Substitutions in a minibinder against a RelE/ParE family toxin

The starting design is a 78-residue minibinder that rests its first and third helices against a mostly helical face of a type II toxin-antitoxin system RelE/ParE family toxin from Sulfurimonas sp. All structures and effects on binding here are estimates from a structure prediction model, not measurements.

Target: MQIIFKDSFSARLDEILDYISEDSVKEALSFNSQLYKKIKDIPLMPYKCRKSTHYNNDNIRDLIFKGYTIAYLVGHEHIVILGILKYRQTF

Starting design: DNVIYDGVDFSSSASQEQLEAIMEILRKVRNGEISVREAIRIYEAMLKELEALNKYKFARKLLRVLIEELKEIAKKQQ

This is the structural model for those sequences.
């Protein structure tokens, strides 16, 4: 099962990394590396993460990572990484 | 689920793949698999492409830093 990244995810991730890098480029690279490892593991258990709160589709799941939500679609032969958003901070 | 996910989008996930490619090139330089000058050439080509897109500020920032560091190393090797 292959992983495909939508441009919307890639562009938003770059914005997040740019923000982190204002404090530390090393920290931005660490964030990216850790996130990539989590994403790479999705095909092992594609439905492990909770159903997306933003889509009405059981095949769209939310991975929570360091205060961010990564939405992905479980397709037949692919995992499609749809986007990344800031996790809501209010109770 | 037979929906074709846009094949253009498959090849255009550049930010994530670019960062992995950047780090792989750096690993190859450290291991002696490619020369410092070849790495500079590759990074400059990548930076030109991303600048034309006017996107991916972090990837462009990283490439600029790495190009400068590698150029300093190349001077010392001469």
């Amino acid at each position: 099962m292959q992983i495909i990244f939508k441009d919307s995810f890639s562009a938003r991730l770059d914005e997040i990394l740019d923000y982190i890098s204002e404090d530390s480029v090393k920290e931005a690279l660490s964030f990216n590396s850790q996130l990539y490892k989590k994403i790479k593991d999705i095909p092992l258990m594609p439905y492990k993460c909770r159903k997306s709160t933003h889509y009405n589709n059981d095949n769209i799941r939310d991975l929570i990572f360091k205060g961010y939500t990564i939405a992905y679609l479980v397709g037949h032969e692919h995992i499609v990484i749809l986007g990344i958003l800031k996790y809501r901070q209010t109770f | 689920d037979n929906v074709i996910y846009d094949g253009v989008d498959f090849s255009s996930s550049a930010s994530q793949e670019q960062l992995e490619a950047i780090m792989e090139i750096l690993r190859k330089v450290r291991n002696g698999e490619i020369s410092v000058r070849e790495a500079i050439r590759i990074y400059e080509a990548m930076l030109k492409e991303l600048e034309a897109l006017n996107k991916y500020k972090f990837a462009r920032k990283l490439l600029r830093v790495l190009i400068e560091e590698l150029k300093e190393i190349a001077k010392k090797q001469q």

On the binder's third helix, Phe58 lies among target Leu17, Asp18, Ser21, Val25, Ala28 and Leu29, and the backbone of residues 57 to 59 hydrogen-bonds to target Asp14. Binder Lys61 pairs with target Asp18 and hydrogen-bonds to Ser21, while binder Leu62 meets target Leu29. From the first helix, Gln16 and Glu20 reach target Phe5 and Tyr36, respectively. Each round alters the best design so far and is compared with it.

What does F58V do in the third helix? It ranks worse. The model cannot place this variant reliably, but valine is probably too short to fill the largely hydrophobic patch that the phenyl ring covers.

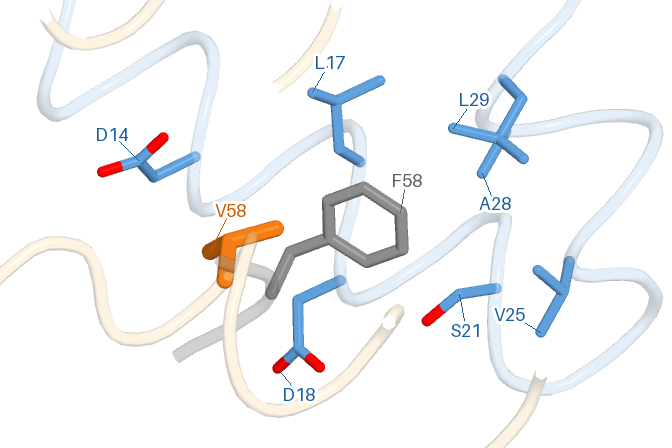
F58V near target Leu17, Val25 and Leu29, with the old side chain gray, the new one orange and target residues blue. Only one of the repeated predictions is pictured each time, with dashes for its possible hydrogen bonds; the description keeps to bonds found in a majority of the models.

How does the pair Q16R and F58Q fare? Predicted affinity is far lower, and no dependable arrangement emerges. A polar amide seems a poor substitute for a ring beside target Leu17 and Val25, though the arginine, replacing the glutamine by target Phe5, may share the blame.

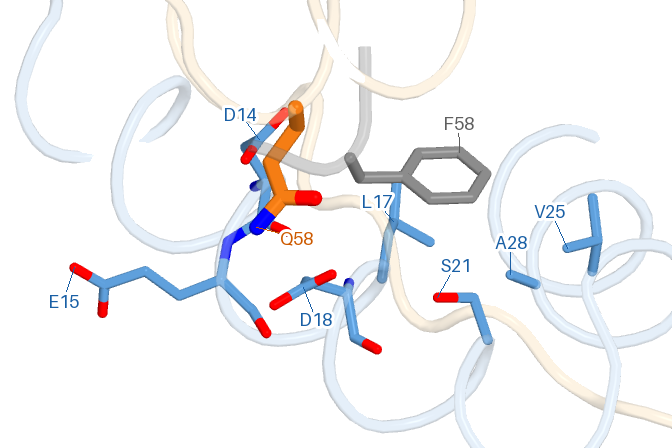
F58Q, overlaid on the earlier design's pose, with target Leu17, Ser21 and Val25.

What follows from K61Q, one turn further along the third helix? The ranking is about the same, so Lys61 stays. Glutamine gives up the salt bridge to target Asp18, but keeps the hydrogen bond to Ser21 and leans against Val25. The binder resettles, gaining hydrogen bonds from its Ser15 to target Asp14 while losing other contacts, which may even things out.

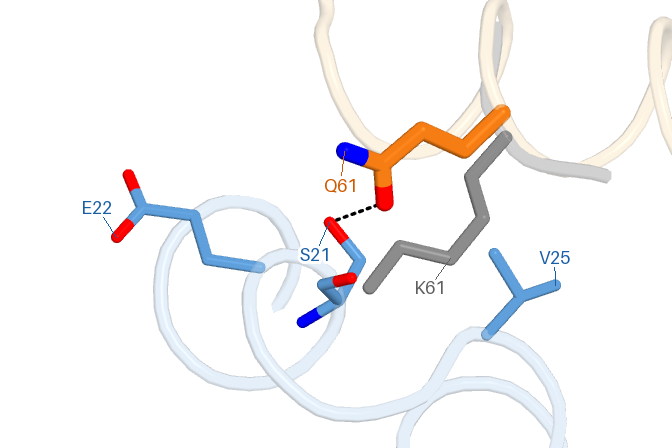
K61Q with target Ser21, Glu22 and Val25, the old binder overlaid on the new pose.

What about S13A, in the loop before the first helix? Predicted affinity hardly moves, and the substitution is set aside. The serine only grazes target Phe5, Asp7 and Ser10, and the alanine makes no lasting contact. Although the binder moves, little seems to depend on this hydroxyl.

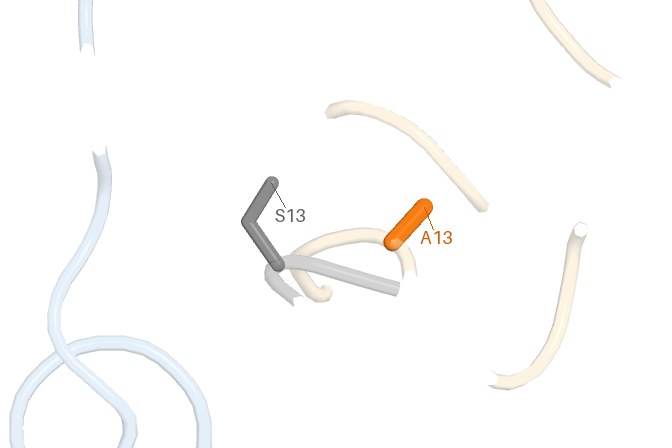
S13A, the old binder overlaid on the new pose, with no target residue near enough to draw.

Where does F58H leave the design? It ranks far worse, with no trustworthy placement. Histidine retains a flat ring, but a smaller and more polar one, which presumably suits the target's leucines and valine poorly.

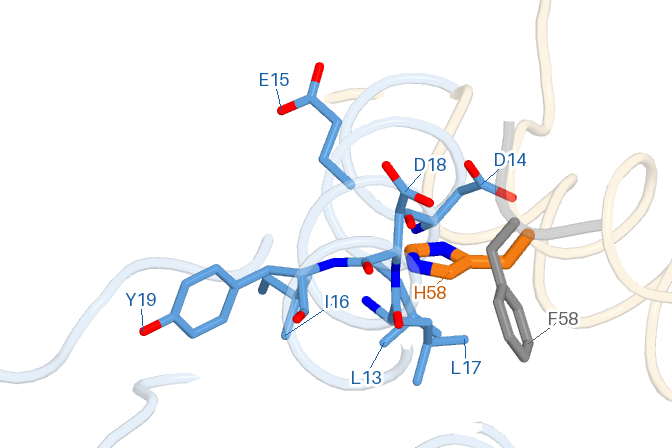
F58H, overlaid on the earlier design's pose, near target Asp14, Leu17 and Asp18.

What happens with E20F, Y56V and K61F together? They are predicted to destabilize the complex greatly. The original binder residues meet target Tyr36, Ser10 and Asp14, and Asp18 and Ser21, respectively, all capable of polar interactions that the replacement side chains cannot offer. The variant's placement is uncertain, and no single substitution can be blamed.

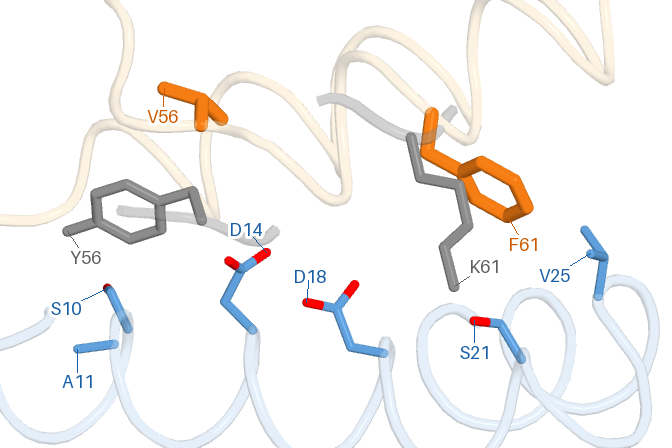
K61F and Y56V with target Ser10, Asp14, Asp18 and Ser21.

How does S15A in the first helix compare? It ranks about level and is not kept. The serine just brushes target Asp14, and after the binder repositions, the alanine just brushes Ser10. Neither small side chain appears to contribute much.

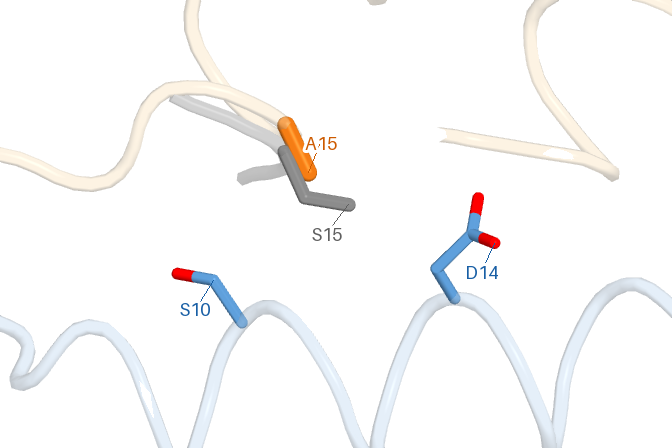
S15A beside target Ser10 and Asp14.

What is the effect of F58Y? Predicted affinity is lower. Tyrosine adds only a hydroxyl, which may lack room or a bonding partner among target Leu17, Ala28 and Leu29. That remains an inference, since the model finds no convincing fit.

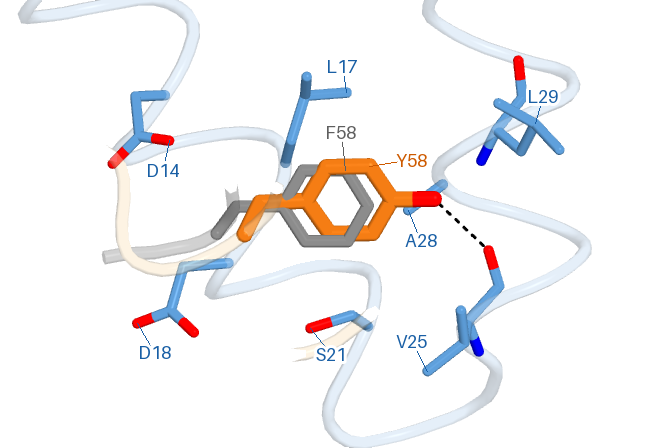
F58Y among target Leu17, Val25, Ala28 and Leu29.

How do F10R, Q16D and L19M work out together? The ranking is essentially unchanged, and none is adopted. Binder Asp16 stays against target Phe5 and adds a hydrogen bond to Tyr36, but binder Glu20 loses that tyrosine as the complex rearranges, a plausible trade-off. Loop residue 10 goes from faint contact to none that lasts, and Met19 touches the target as lightly as the leucine does.

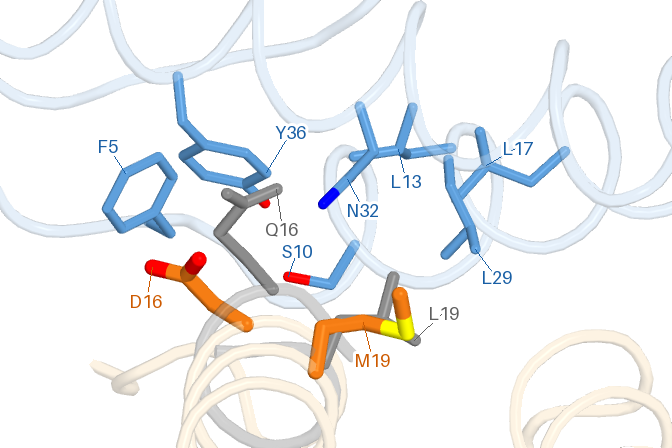
Q16D and L19M with target Phe5, Leu29, Asn32 and Tyr36.

What comes of D1T, K57R and K61L? The variant ranks worse and cannot be positioned with confidence. Leucine cannot reproduce the polar bonds from binder Lys61 to target Asp18 and Ser21, a possible cause. The binder's first residue is peripheral and residue 57 binds through its backbone, but neither substitution can be cleared.

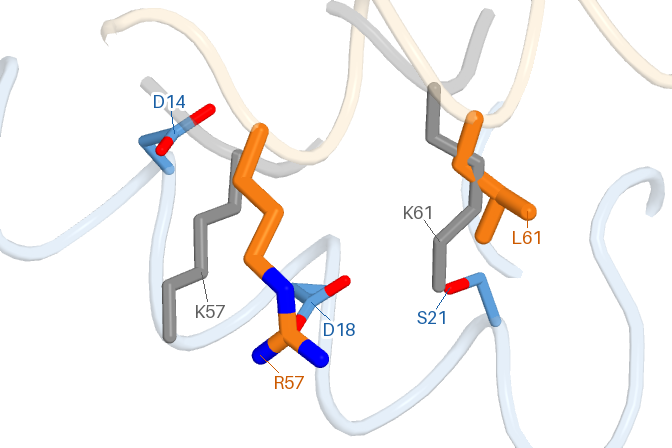
K57R and K61L near target Asp14, Asp18 and Ser21.

What do S15Y and K61R do as a pair? Predicted affinity is far higher, making this the best design so far. Where serine hardly reaches the target, Tyr15 lies against Ser10, Leu13 and Asp14 and hydrogen-bonds to Asp14. Arg61 preserves the lysine's bonds to target Asp18 and Ser21. The binder also adjusts so that its Gln16 hydrogen-bonds to target Asn32, while its Ala59 releases Asp14. The tyrosine's added surface is an appealing explanation, but the pair shares the credit.

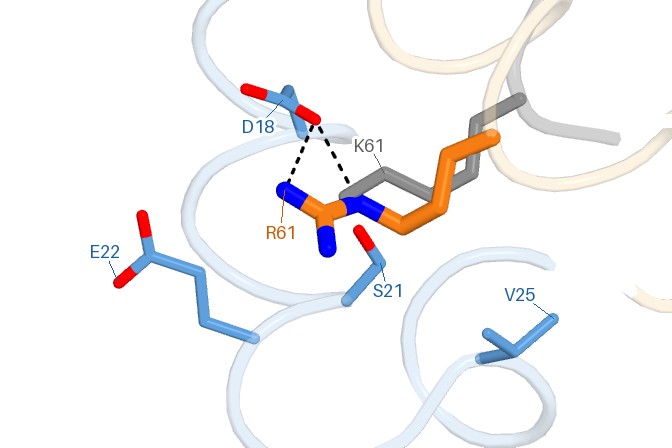
K61R with target Asp18, Ser21, Glu22 and Val25.

How does F10I fare in the binder's early loop? It ranks no differently to speak of and is dropped. A glancing contact with target Asp7 becomes one with Lys6, suggesting that this position sits at the margin of the interface.

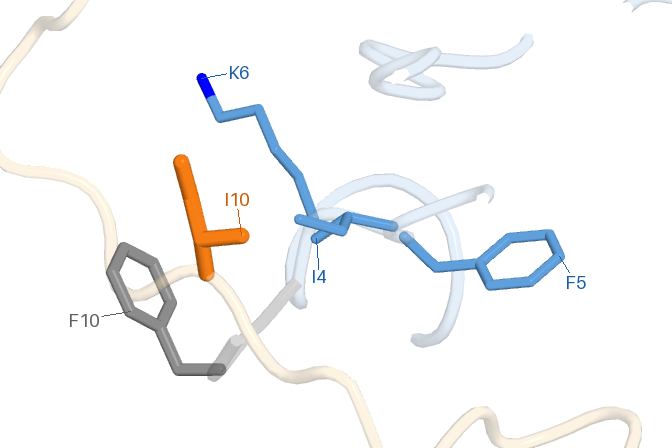
F10I near target Ile4, Phe5 and Lys6, the old binder overlaid on the new pose.

What results from D1N, Y15A and K57E? The design ranks far worse. Alanine forfeits the tyrosine's contacts with target Ser10, Leu13 and Asp14. Glu57 keeps the backbone hydrogen bond but brings negative charge beside target Asp14 and Asp18. Either could be costly, whereas the binder's first residue has no persistent contact before or after.

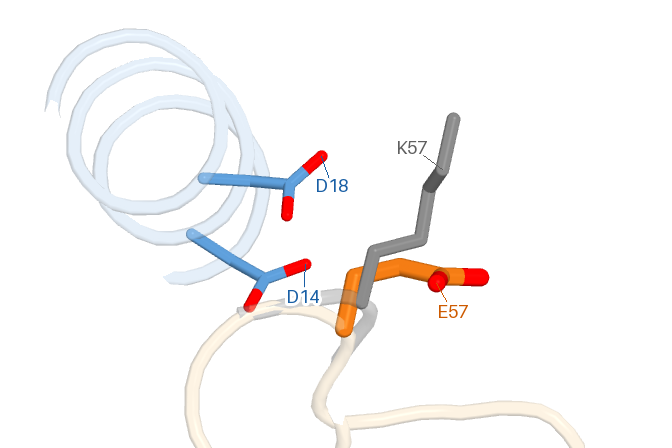
K57E beside target Asp14 and Asp18.

What about S12A with R61P? Predicted affinity falls sharply, and the binder's position becomes uncertain. Proline removes the bonds to target Asp18 and Ser21 and, lacking a backbone amide hydrogen, tends to disrupt helices. It is a likelier culprit than the loss of loop Ser12, which only skims target Phe5, though the two are not separated.

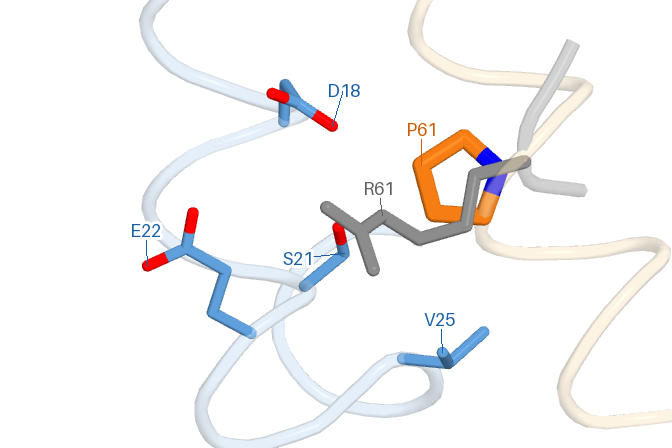
R61P with target Asp18, Ser21 and Val25.

What does L62A do in the third helix? It is predicted to stabilize the complex and is carried forward. The leucine's contact with target Leu29 gives way to a faint one with Val25. Meanwhile binder Lys57 forms a salt bridge with target Asp18 and binder Leu19 meets target Asn32, although binder Arg30 approaches the like-charged target Lys26. Perhaps the smaller side chain lets its neighbors settle more favorably.

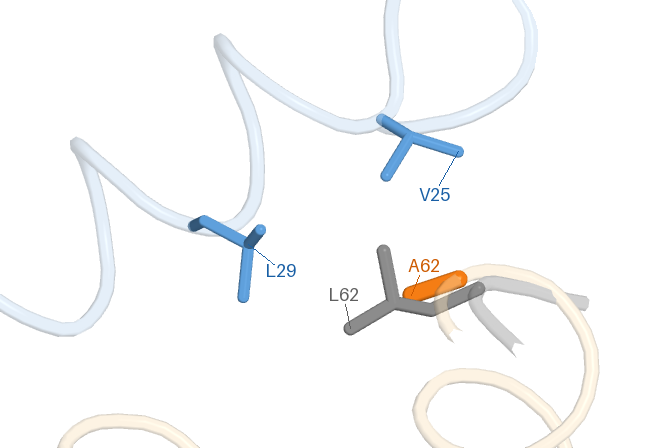
L62A near target Val25 and Leu29.

How does the trio L26F, I34M and K76R compare? It ranks better and becomes the best design so far. Binder Phe26, in the first helix, rests against target Lys26, which the leucine scarcely reaches; an aromatic ring can suit a lysine's long hydrocarbon stem. Binder positions 34 and 76 make no regular target contact before or after, so the contacts cannot explain their share, if any.

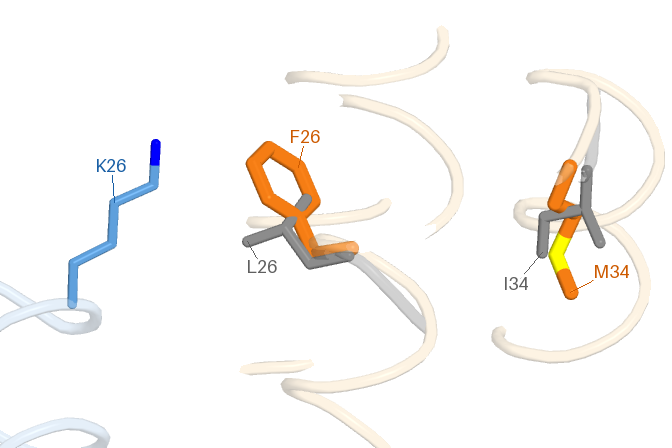
L26F and I34M, with target Lys26.

What happens with A14L, Q16A and Y56K? Predicted affinity is lower. By now binder Gln16 nestles among target Phe9, Leu13, Asn32 and Tyr36, and alanine retains only the Tyr36 contact and a backbone hydrogen bond to Asn32. Lys56 largely loses the tyrosine's contact with target Asp14, while Leu14 meets target Phe5 just as the alanine does. Lost packing at 16 and 56 may account for the decline.

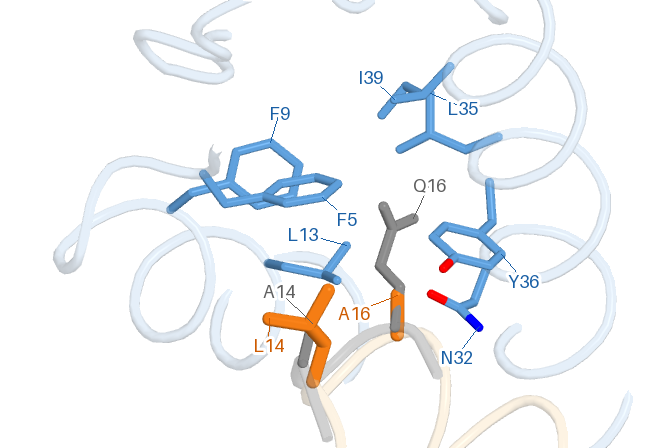
Q16A and A14L with target Phe5, Phe9, Leu13, Asn32 and Tyr36.

What is the effect of R61E alone? It is predicted to destabilize the complex substantially. Arginine engages target Asp18, Ser21 and Val25, and glutamate holds none of them. Since neutral glutamine is tolerated here in the starting design, repulsion from Asp18 probably matters beyond the missing salt bridge.

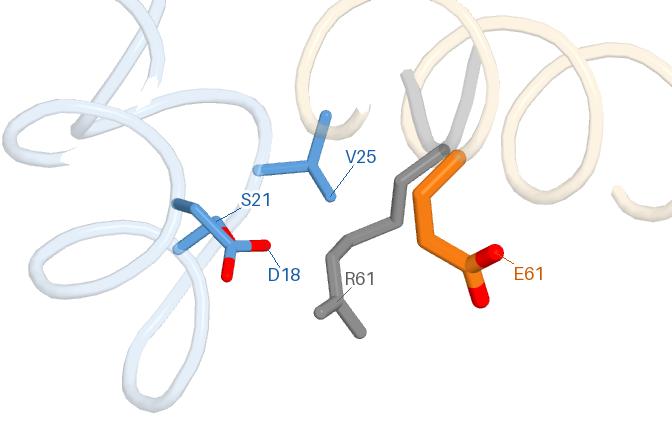
R61E near target Asp18, Ser21 and Val25.

How do Y15F, K57F and F58W fare together? They rank far worse. Binder Phe15 keeps its packing but cannot hydrogen-bond to target Asp14, and Phe57 loses the salt bridge to Asp18. Trp58 hydrogen-bonds to target Ser21 but leaves Val25, and the displaced binder loosens its contacts at Ala14 and Gln16. The lost polar bonds and the bulkier ring could each contribute.

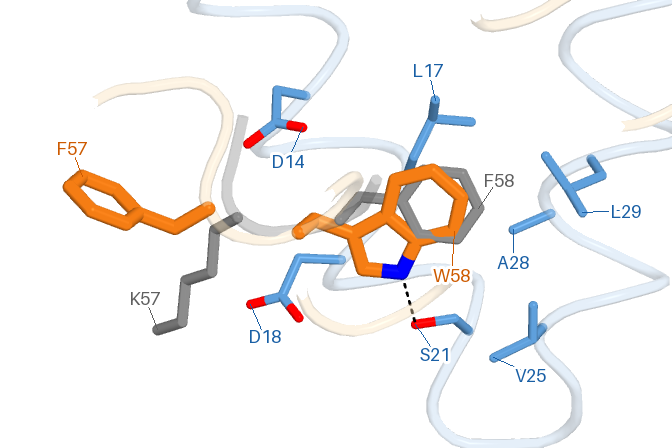
F58W and K57F with target Asp14, Leu17, Asp18, Ser21 and Leu29.

The best design overall carries S15Y, L26F, I34M, K61R, L62A and K76R. It ranks far better than the start, and its interface is predicted with confidence.

Final design: DNVIYDGVDFSSSAYQEQLEAIMEIFRKVRNGEMSVREAIRIYEAMLKELEALNKYKFARRALRVLIEELKEIAKRQQ

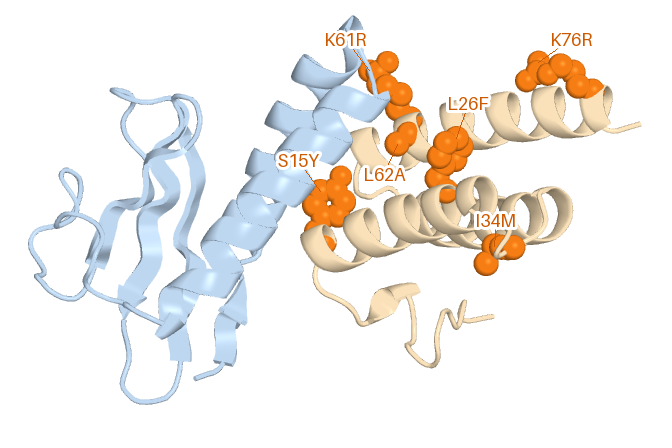
The whole final complex, with the target pale blue, the binder pale orange and side chains that differ from the start as orange spheres.

The predictions favor phenylalanine at binder position 58, over target Leu17, Val25, Ala28 and Leu29. Valine, histidine and tyrosine each rank worse there, as do combinations containing glutamine or tryptophan. Beside that patch, target Asp14 and Asp18 appear to want hydrogen-bond donors and positive charge, supplied by binder Tyr15, Lys57 and Arg61, with binder Tyr56 lying against Asp14.

Along the binder's first helix, the favored design has polar Gln16, Glu17 and Glu20 bonding to target Asn32, Tyr36 and Ser33, respectively, and hydrophobic Leu19 and Met23 covering target Leu29. Binder Phe26 and Glu69 meet target Lys26, and binder Val65 meets target Val25. Several of these positions are never varied, so their support comes from the modelled contacts alone.

At binder position 62, the predictions prefer small alanine to leucine, while the substitutions tried at loop positions 10 and 13 matter little. They argue against replacing Phe58, against placing an acid at 61 near target Asp18, and, less directly, against proline in the third helix or stripping the polar groups from binder positions 15, 57 and 61.